The target was a DUF7508 domain-containing protein from bacteria.

Target sequence: MAVRMTKSWRPLTALEVDGLAGHLGVFQLGNDDGDIVQIGCANARTRFGLREMLRAALAEPPHGATCFRIESTMAYRTRYTELLQAYWHDHATLPPGNDDDPDRLGRLRPA

Starting minibinder sequence: SNYDEEYERKLKKAFRLMKVLMGLGIMTDKDDALFERVILENVDKLLEISIDEFIEIFKKAKQ

Modelled complex:
């Protein structure tokens, strides 16, 4: 699995989101320019996994999100951290939808 | 491949195990890192482990 997510973008629509399975994993939201605007994971708080999180994004698209992509994985916490770290390496910040993530400073800037 | 299908079954079981532990109050949202570790440490036998066996494994790891 590549460090950066390389899956094709899918339209953020009810058709695409309702077809998702309720799995553990990670997702990225993107805009029409191909910018990643949010990175997230399905975790202990989710009822239906990735589908629940993307339904929330569909209902209120953060930061102009128009598309999404996913990776279903049992290593959801590790993969989420890797994706944030890769984004930080590329942009020297978190995605705009992750600016208030309480874990970012402790996990992305080791001592 | 057969590994892809087996991985999918393990993924579904892992999600089911998480929901069971959350519903029983044994796991909280602070335990995602621990849950991931326990799943991956037991991934080879995950389809053979019963729900009750996994609960005991997780409880021991949480102590």
């Amino acid at each position: 699995m590549a460090v950066r997510m390389t899956k094709s973008w899918r339209p953020l629509t009810a058709l695409e989101v309702d077809g998702l399975a309720g799995h553990l994993g990670v997702f990225q939201l993107g805009n029409d320019d191909g910018d990643i605007v949010q990175i997230g994971c399905a975790n202990a708080r989710t009822r239906f996994g990735l589908r629940e999180m993307l339904r929330a994004a569909l209902a209120e698209p953060p930061h102009g999100a128009t598309c999404f992509r996913i990776e279903s994985t049992m290593a959801y916490r590790t993969r989420y951290t890797e994706l944030l770290q890769a984004y930080w390496h590329d942009h020297a910040t978190l995605p705009p939808g992750n600016d208030d993530d309480p874990d970012r400073l402790g996990r992305l800037r080791p001592a | 491949s057969n590994y892809d299908e087996e991985y999918e079954r393990k993924l579904k079981k892992a999600f089911r195990l998480m929901k069971v532990l959350m519903g029983l109050g044994i796991m909280t949202d602070k335990d995602d890192a621990l849950f991931e570790r326990v799943i991956l440490e037991n991934v080879d036998k995950l389809l053979e482990i019963s729900i009750d066996e996994f609960i005991e494994i997780f409880k021991k790891a949480k102590q």

All structures, and whether an edit strengthened, weakened or preserved binding, were computed rather than measured.

## Candidate 1: Y7T

Y7T, in the binder's first helix, ranked higher than the starting design and became the running best. The tyrosine had rested against target T73 and M74 and hydrogen-bonded to the M74 backbone, whereas threonine made no lasting contact with the target. The contacts did not explain the gain, though the bulky ring may have cost more to accommodate than it returned.

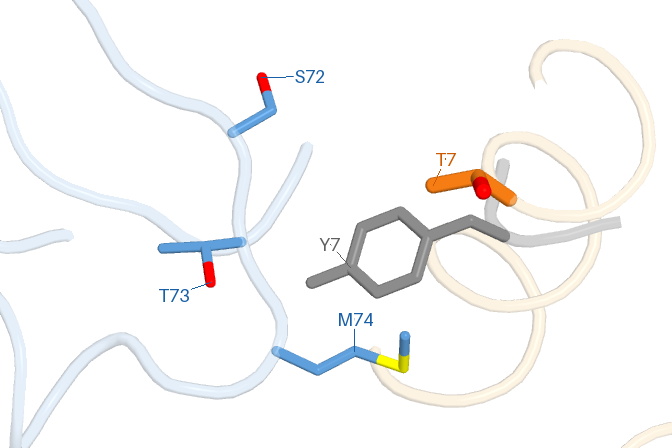
Y7T is shown with the old side chain in gray, the new one in orange and target S72, T73 and M74 in blue. Throughout, dashed lines are the polar contacts of just the one model drawn; the description keeps to bonds found in a majority of the models.

## Candidate 2: L11V/D32S

L11V/D32S, with one edit in each helix, ranked far lower than the running best. Binder L11 had touched target H23, S72, T73 and M74, but the shorter valine reached only S72 and T73. Serine kept the hydrogen bonds that binder D32 had made to target Y76, while losing the bond to the target's A44 backbone and the packing against N43, A44 and Y76. Elsewhere, binder E8 lost its hydrogen bond to target H23, and binder E36 its packing against target T78. Either shortened side chain could have loosened the fit.

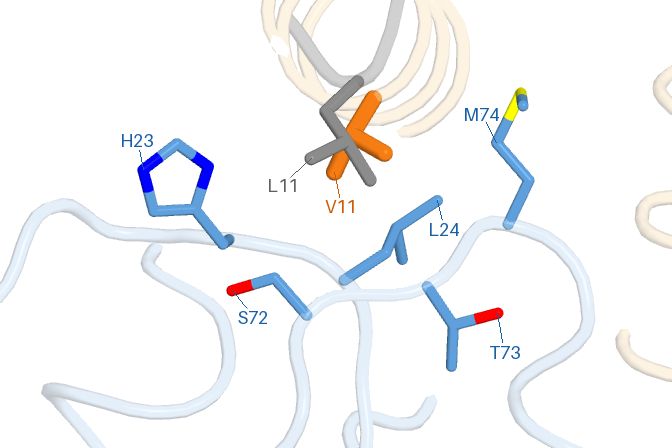
L11V is shown beside target H23, L24, S72, T73 and M74.

## Candidate 3: K19S/E36D

K19S/E36D underperformed the running best in silico by a wide margin, and could not be placed reliably on the target. Binder K19, in the first helix, had only grazed target R47. Binder E36, in the second, had hydrogen-bonded to the backbone of target Y76, R77 and T78 and to the T78 side chain. Aspartate carries the same charge but is one carbon shorter, so it may have fallen short of these partners. Its effect was not separated from that of K19S.

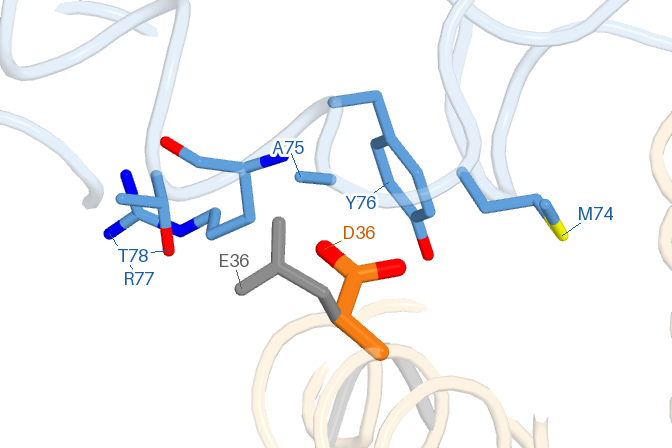
E36D is laid onto the earlier design's pose, beside target residues M74 to T78.

## Candidate 4: K19Q

With K19Q alone, the design ranked lower than the running best. Glutamine brushed target R47 just as lysine had, so the contacts offered no explanation. A long polar side chain was apparently not enough at this position, and the lysine's charge or extra reach may have mattered.

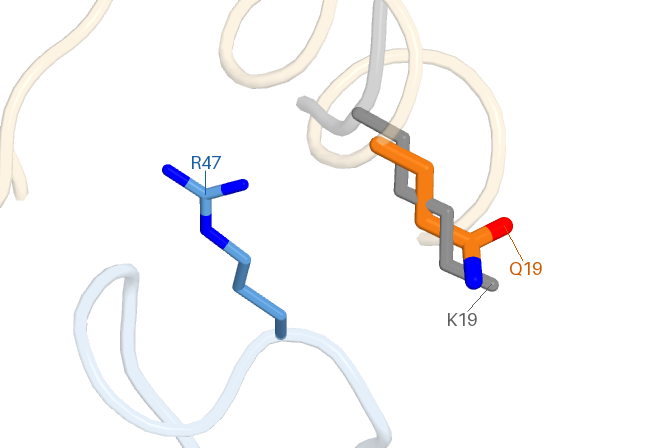
K19Q is shown next to target R47.

## Candidate 5: E8W/E36R

E8W/E36R fell far below the running best and yielded no dependable model of the complex. In the first helix, binder E8 had leaned on target H23 and hydrogen-bonded to it. Binder E36 had met the start of a target helix at Y76, where exposed backbone NH groups would favor a negative charge. Arginine probably suited that site poorly, being a hydrogen-bond donor with the same charge as target R77, although the large tryptophan could also have interfered.

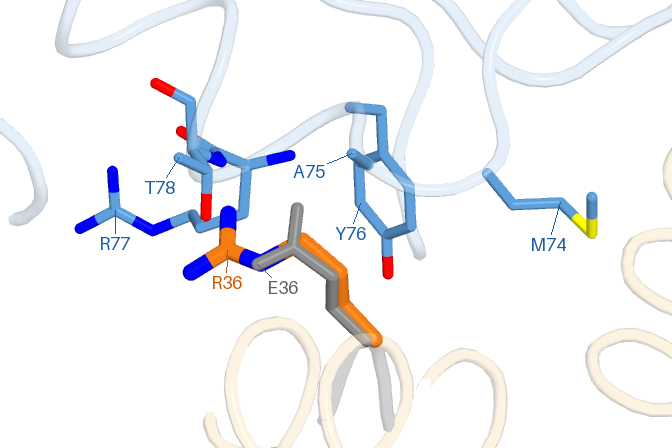
E36R is overlaid on the earlier design's pose, with target residues M74 to T78.

## Candidate 6: L11R/K19N

The candidate carrying L11R/K19N, both in the first helix, ranked much lower than the running best, and its placement on the target was uncertain. Arginine put a long, charged side chain where binder L11 had nestled among target H23, S72, T73 and M74, and shielding a charge from water is usually costly. The loss of binder K19 near target R47 may have added to the decline, given the result with glutamine.

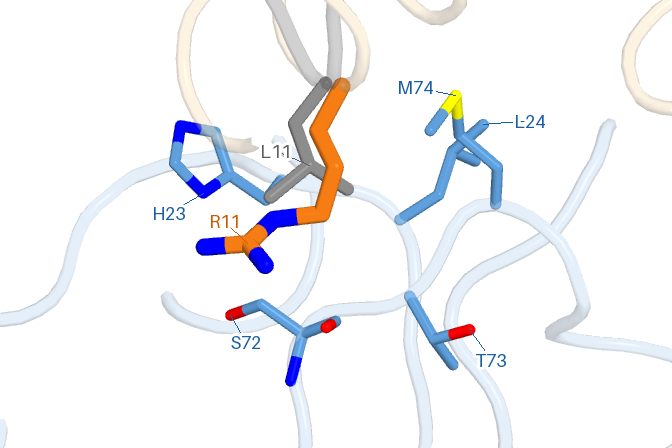
L11R is laid onto the earlier design's pose, among target H23, L24, S72, T73 and M74.

## Candidate 7: K19E

K19E underperformed the running best in silico. A glutamate near target R47 might have been expected to form a salt bridge, yet it found no steady partner. Binder M22 came to rest against that arginine instead, and the backbone of binder D32 lost its hydrogen bond to target Y76. A nearby opposite charge was thus no guarantee of pairing, and both the neutral and the acidic replacement pointed to a preference for lysine.

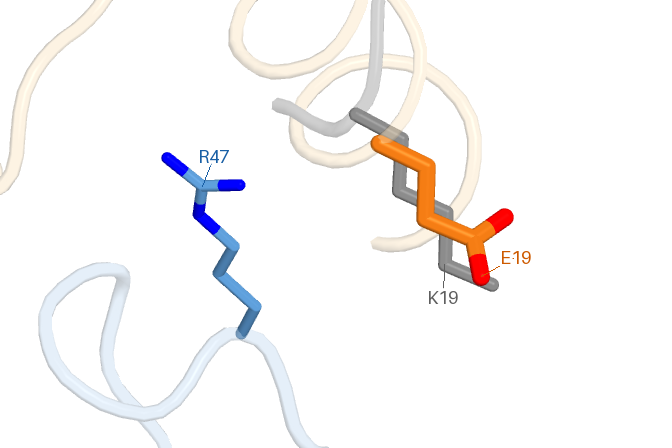
K19E is shown with target R47.

## Candidate 8: E8A/D32N

E8A/D32N ranked far lower than the running best. Alanine gave up the hydrogen bond and packing between binder E8 and target H23. Asparagine at binder position 32 kept side-chain hydrogen bonds to the target's A44 backbone and Y76, but its own backbone no longer bonded to Y76, and its packing shifted from target A44 to R77. With much of the geometry intact, the loss of negative charge facing an arginine-rich surface was a plausible cause. Both edits removed a carboxylate, however, so neither could be singled out.

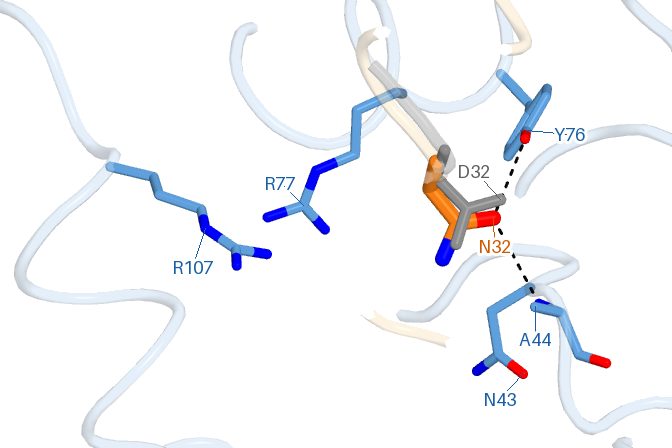
D32N is shown among target N43, A44, Y76, R77 and R107.

## Candidate 9: D29P/I39L

D29P/I39L outperformed the running best in silico, and both edits were carried forward. In the loop between the binder's helices, proline gave up the aspartate's salt bridge to target R45 but still lay against that residue. In the second helix, leucine contacted target M74 as isoleucine had. Binder D32 gained packing against target R77, while binder E36 exchanged packing against target T78 for Y76.

Proline may have stiffened the loop enough to outweigh the salt bridge, since such pairs are often worth little when exposed to water. Leucine also favors a helix more than isoleucine does. Either edit, or both, could have produced the gain.

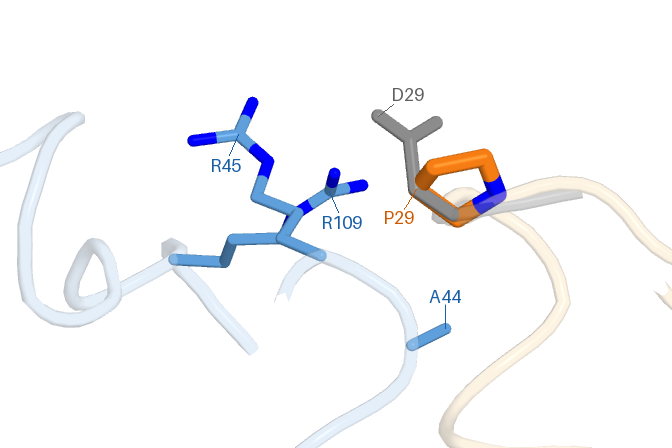
D29P is shown near target A44, R45 and R109.

## Candidate 10: E36L

E36L dropped the design far below the new running best, leaving no trustworthy binding arrangement. Leucine could in principle have replaced the glutamate's packing against target A75, Y76 and R77, but could not accept hydrogen bonds from the target's backbone or T78 hydroxyl. This single edit isolated the importance of binder E36. Together with the aspartate and arginine candidates, it suggested that the site needed both a carboxylate and the length to deliver it.

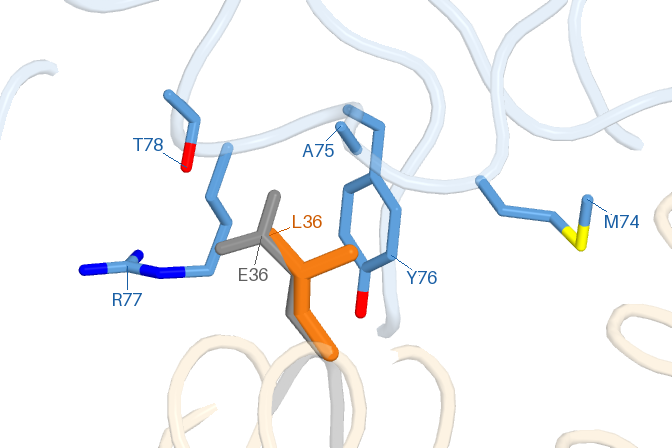
E36L is superimposed on the earlier design's pose, next to target residues M74 to T78.

## Candidate 11: L11I

L11I ranked lower than the running best. Isoleucine retained the leucine's contacts with target H23, S72 and T73 and also touched M74, which leucine no longer did in this design. The added contact brought no net benefit. Like the valine tried earlier, isoleucine branches close to the backbone, which may have suited the first helix or the shape of the site less well.

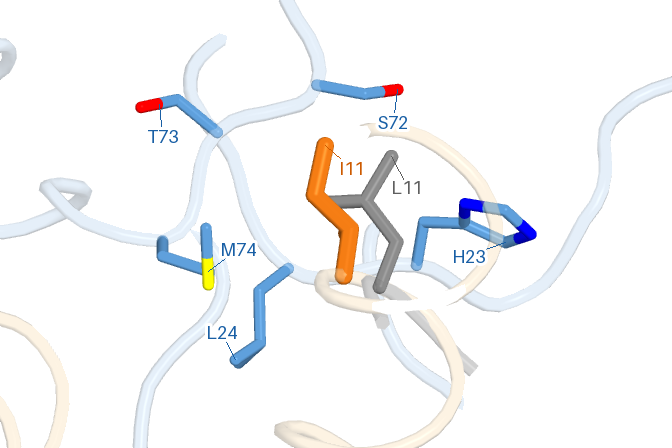
L11I is shown against target H23, L24, S72, T73 and M74.

## Candidate 12: D32N/L39R

D32N/L39R, both in the second helix, greatly underperformed the running best in silico, and no binding orientation emerged with confidence. The first edit neutralized the aspartate that bonded to target A44 and Y76, and the second placed a charge where leucine had met the nonpolar side chain of target M74. D32N had still allowed a defined complex in candidate 8, which hinted that arginine added harm of its own, but the two designs also differed elsewhere.

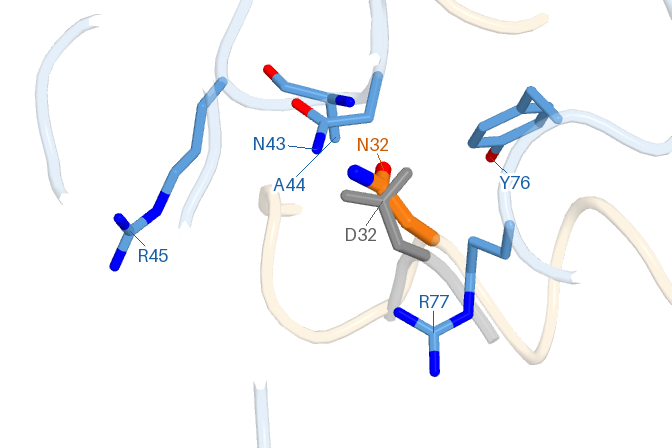
D32N is laid onto the earlier design's pose, with target N43, A44, R45, Y76 and R77.

## Candidate 13: M18T

M18T, in the first helix, ranked higher than the running best and took its place. Methionine had reached target L24, N43, A44 and Y76, whereas threonine touched only L24 and A44. Elsewhere, binder Y3 settled against target S72 and hydrogen-bonded to its backbone, binder F15 gained contact with target R47, and binder D32 lost its packing against target A44 and R77. The smaller side chain may have let the helix seat itself better, with the benefit arising away from the edit.

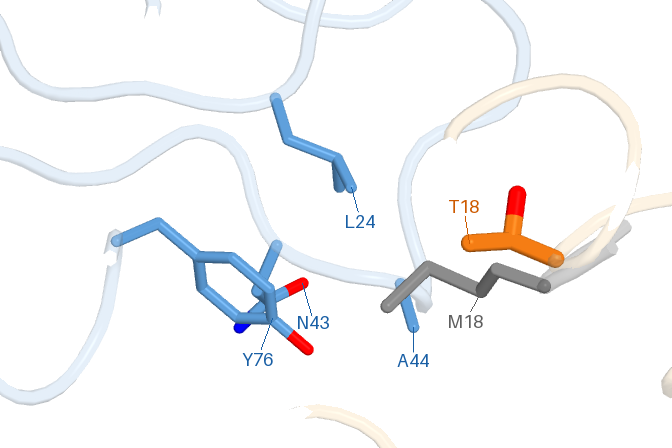
M18T is shown beside target L24, N43, A44 and Y76.

## Candidate 14: D32F

With D32F, the candidate ranked far lower than the running best and could not be positioned with any certainty. Binder D32 had by then combined its hydrogen bonds to target A44 and Y76 with a salt bridge to target R77. A phenyl ring could supply neither the side-chain bonds nor the charge, and was probably too large for the site. The result agreed with the paired edits involving serine and asparagine, which had also removed this carboxylate.

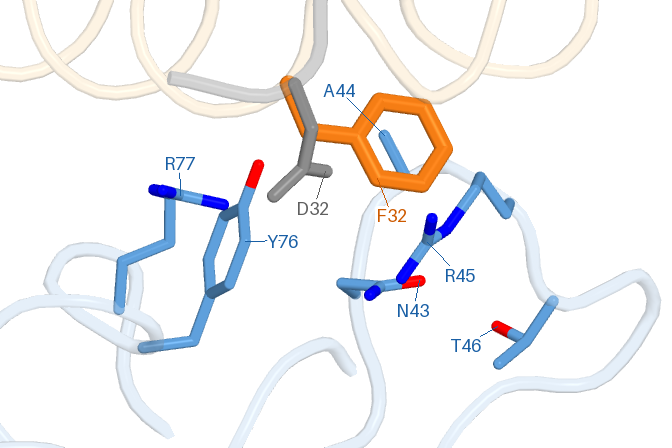
D32F is overlaid on the earlier design's pose, among target N43, A44, R45, T46, Y76 and R77.

## Candidate 15: L46N

L46N, in a loop beyond the second helix, underperformed the running best sharply in silico. Leucine had made only glancing contact with target M74, and asparagine made none that persisted. The changes spread further: binder Y3 lost its hold on target S72, binder D32 shifted its packing from target N43 to R77, and binder D44 met target M74. Binder L46 may therefore have served mainly to support the binder's own fold and keep other residues in position.

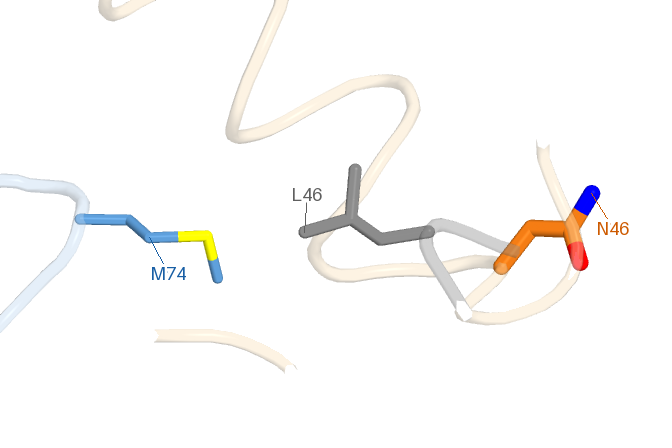
L46N is shown near target M74.

## Candidate 16: K10Q

K10Q ranked about level with the running best and was not carried forward. From the first helix, glutamine lay against target M74 much as lysine had. The contact probably relied on the nonpolar stem that the two side chains share, with little role for the charge at the tip.

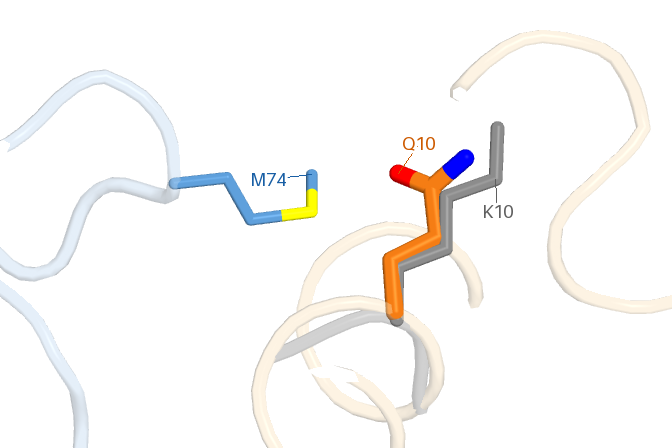
K10Q is shown alongside target M74.

## The final design and what the target favored

The overall best was candidate 13, which carried Y7T/M18T/D29P/I39L. It ranked far higher than the starting design, and its interface was predicted with confidence.

Final sequence: SNYDEETERKLKKAFRLTKVLMGLGIMTPKDDALFERVLLENVDKLLEISIDEFIEIFKKAKQ

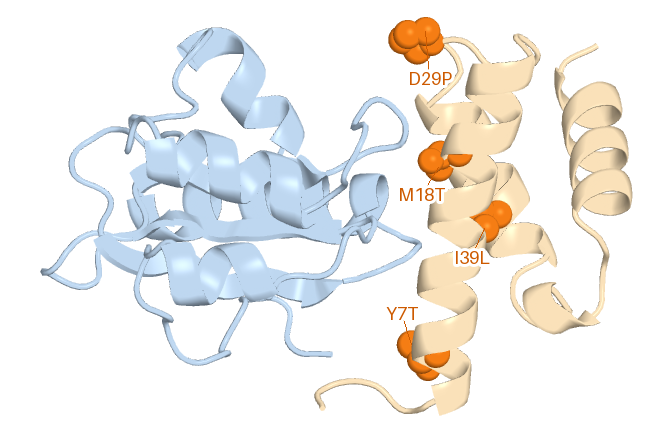
The whole final complex is shown with the target in pale blue, the binder in pale orange and the side chains that differ from the start as orange spheres.

The predictions favored a binder anchored by acidic side chains on its second helix. Glutamate at position 36 capped the start of the target helix at Y76 to T78, and aspartate at position 32 linked the target's A44 backbone, Y76 and R77. Every candidate that altered either ranked far lower, although the closest substitutes were tried only alongside other edits.

Around these anchors, the models favored largely nonpolar packing. Leucine was preferred at binder position 11, against target H23, S72 and T73. Binder K10, A14, L39, L40 and V43 surrounded target M74, with glutamine about as good at position 10. Binder F15 lay across the target loops around L24 and F48, and binder F35 met target Y76, though neither phenylalanine was varied. Threonine outranked the larger original residues at binder positions 7 and 18, and proline at 29 was favored jointly with leucine at 39.

The predictions weighed against bulky or nonpolar replacements for the acidic anchors, branching near the backbone at binder position 11 and, less certainly, arginine at 11 or 39. They also favored keeping residues that had seemed marginal: binder L46, a likely support for the fold, and binder K19, which in the final model hydrogen-bonded to the backbone of target A44 and T46.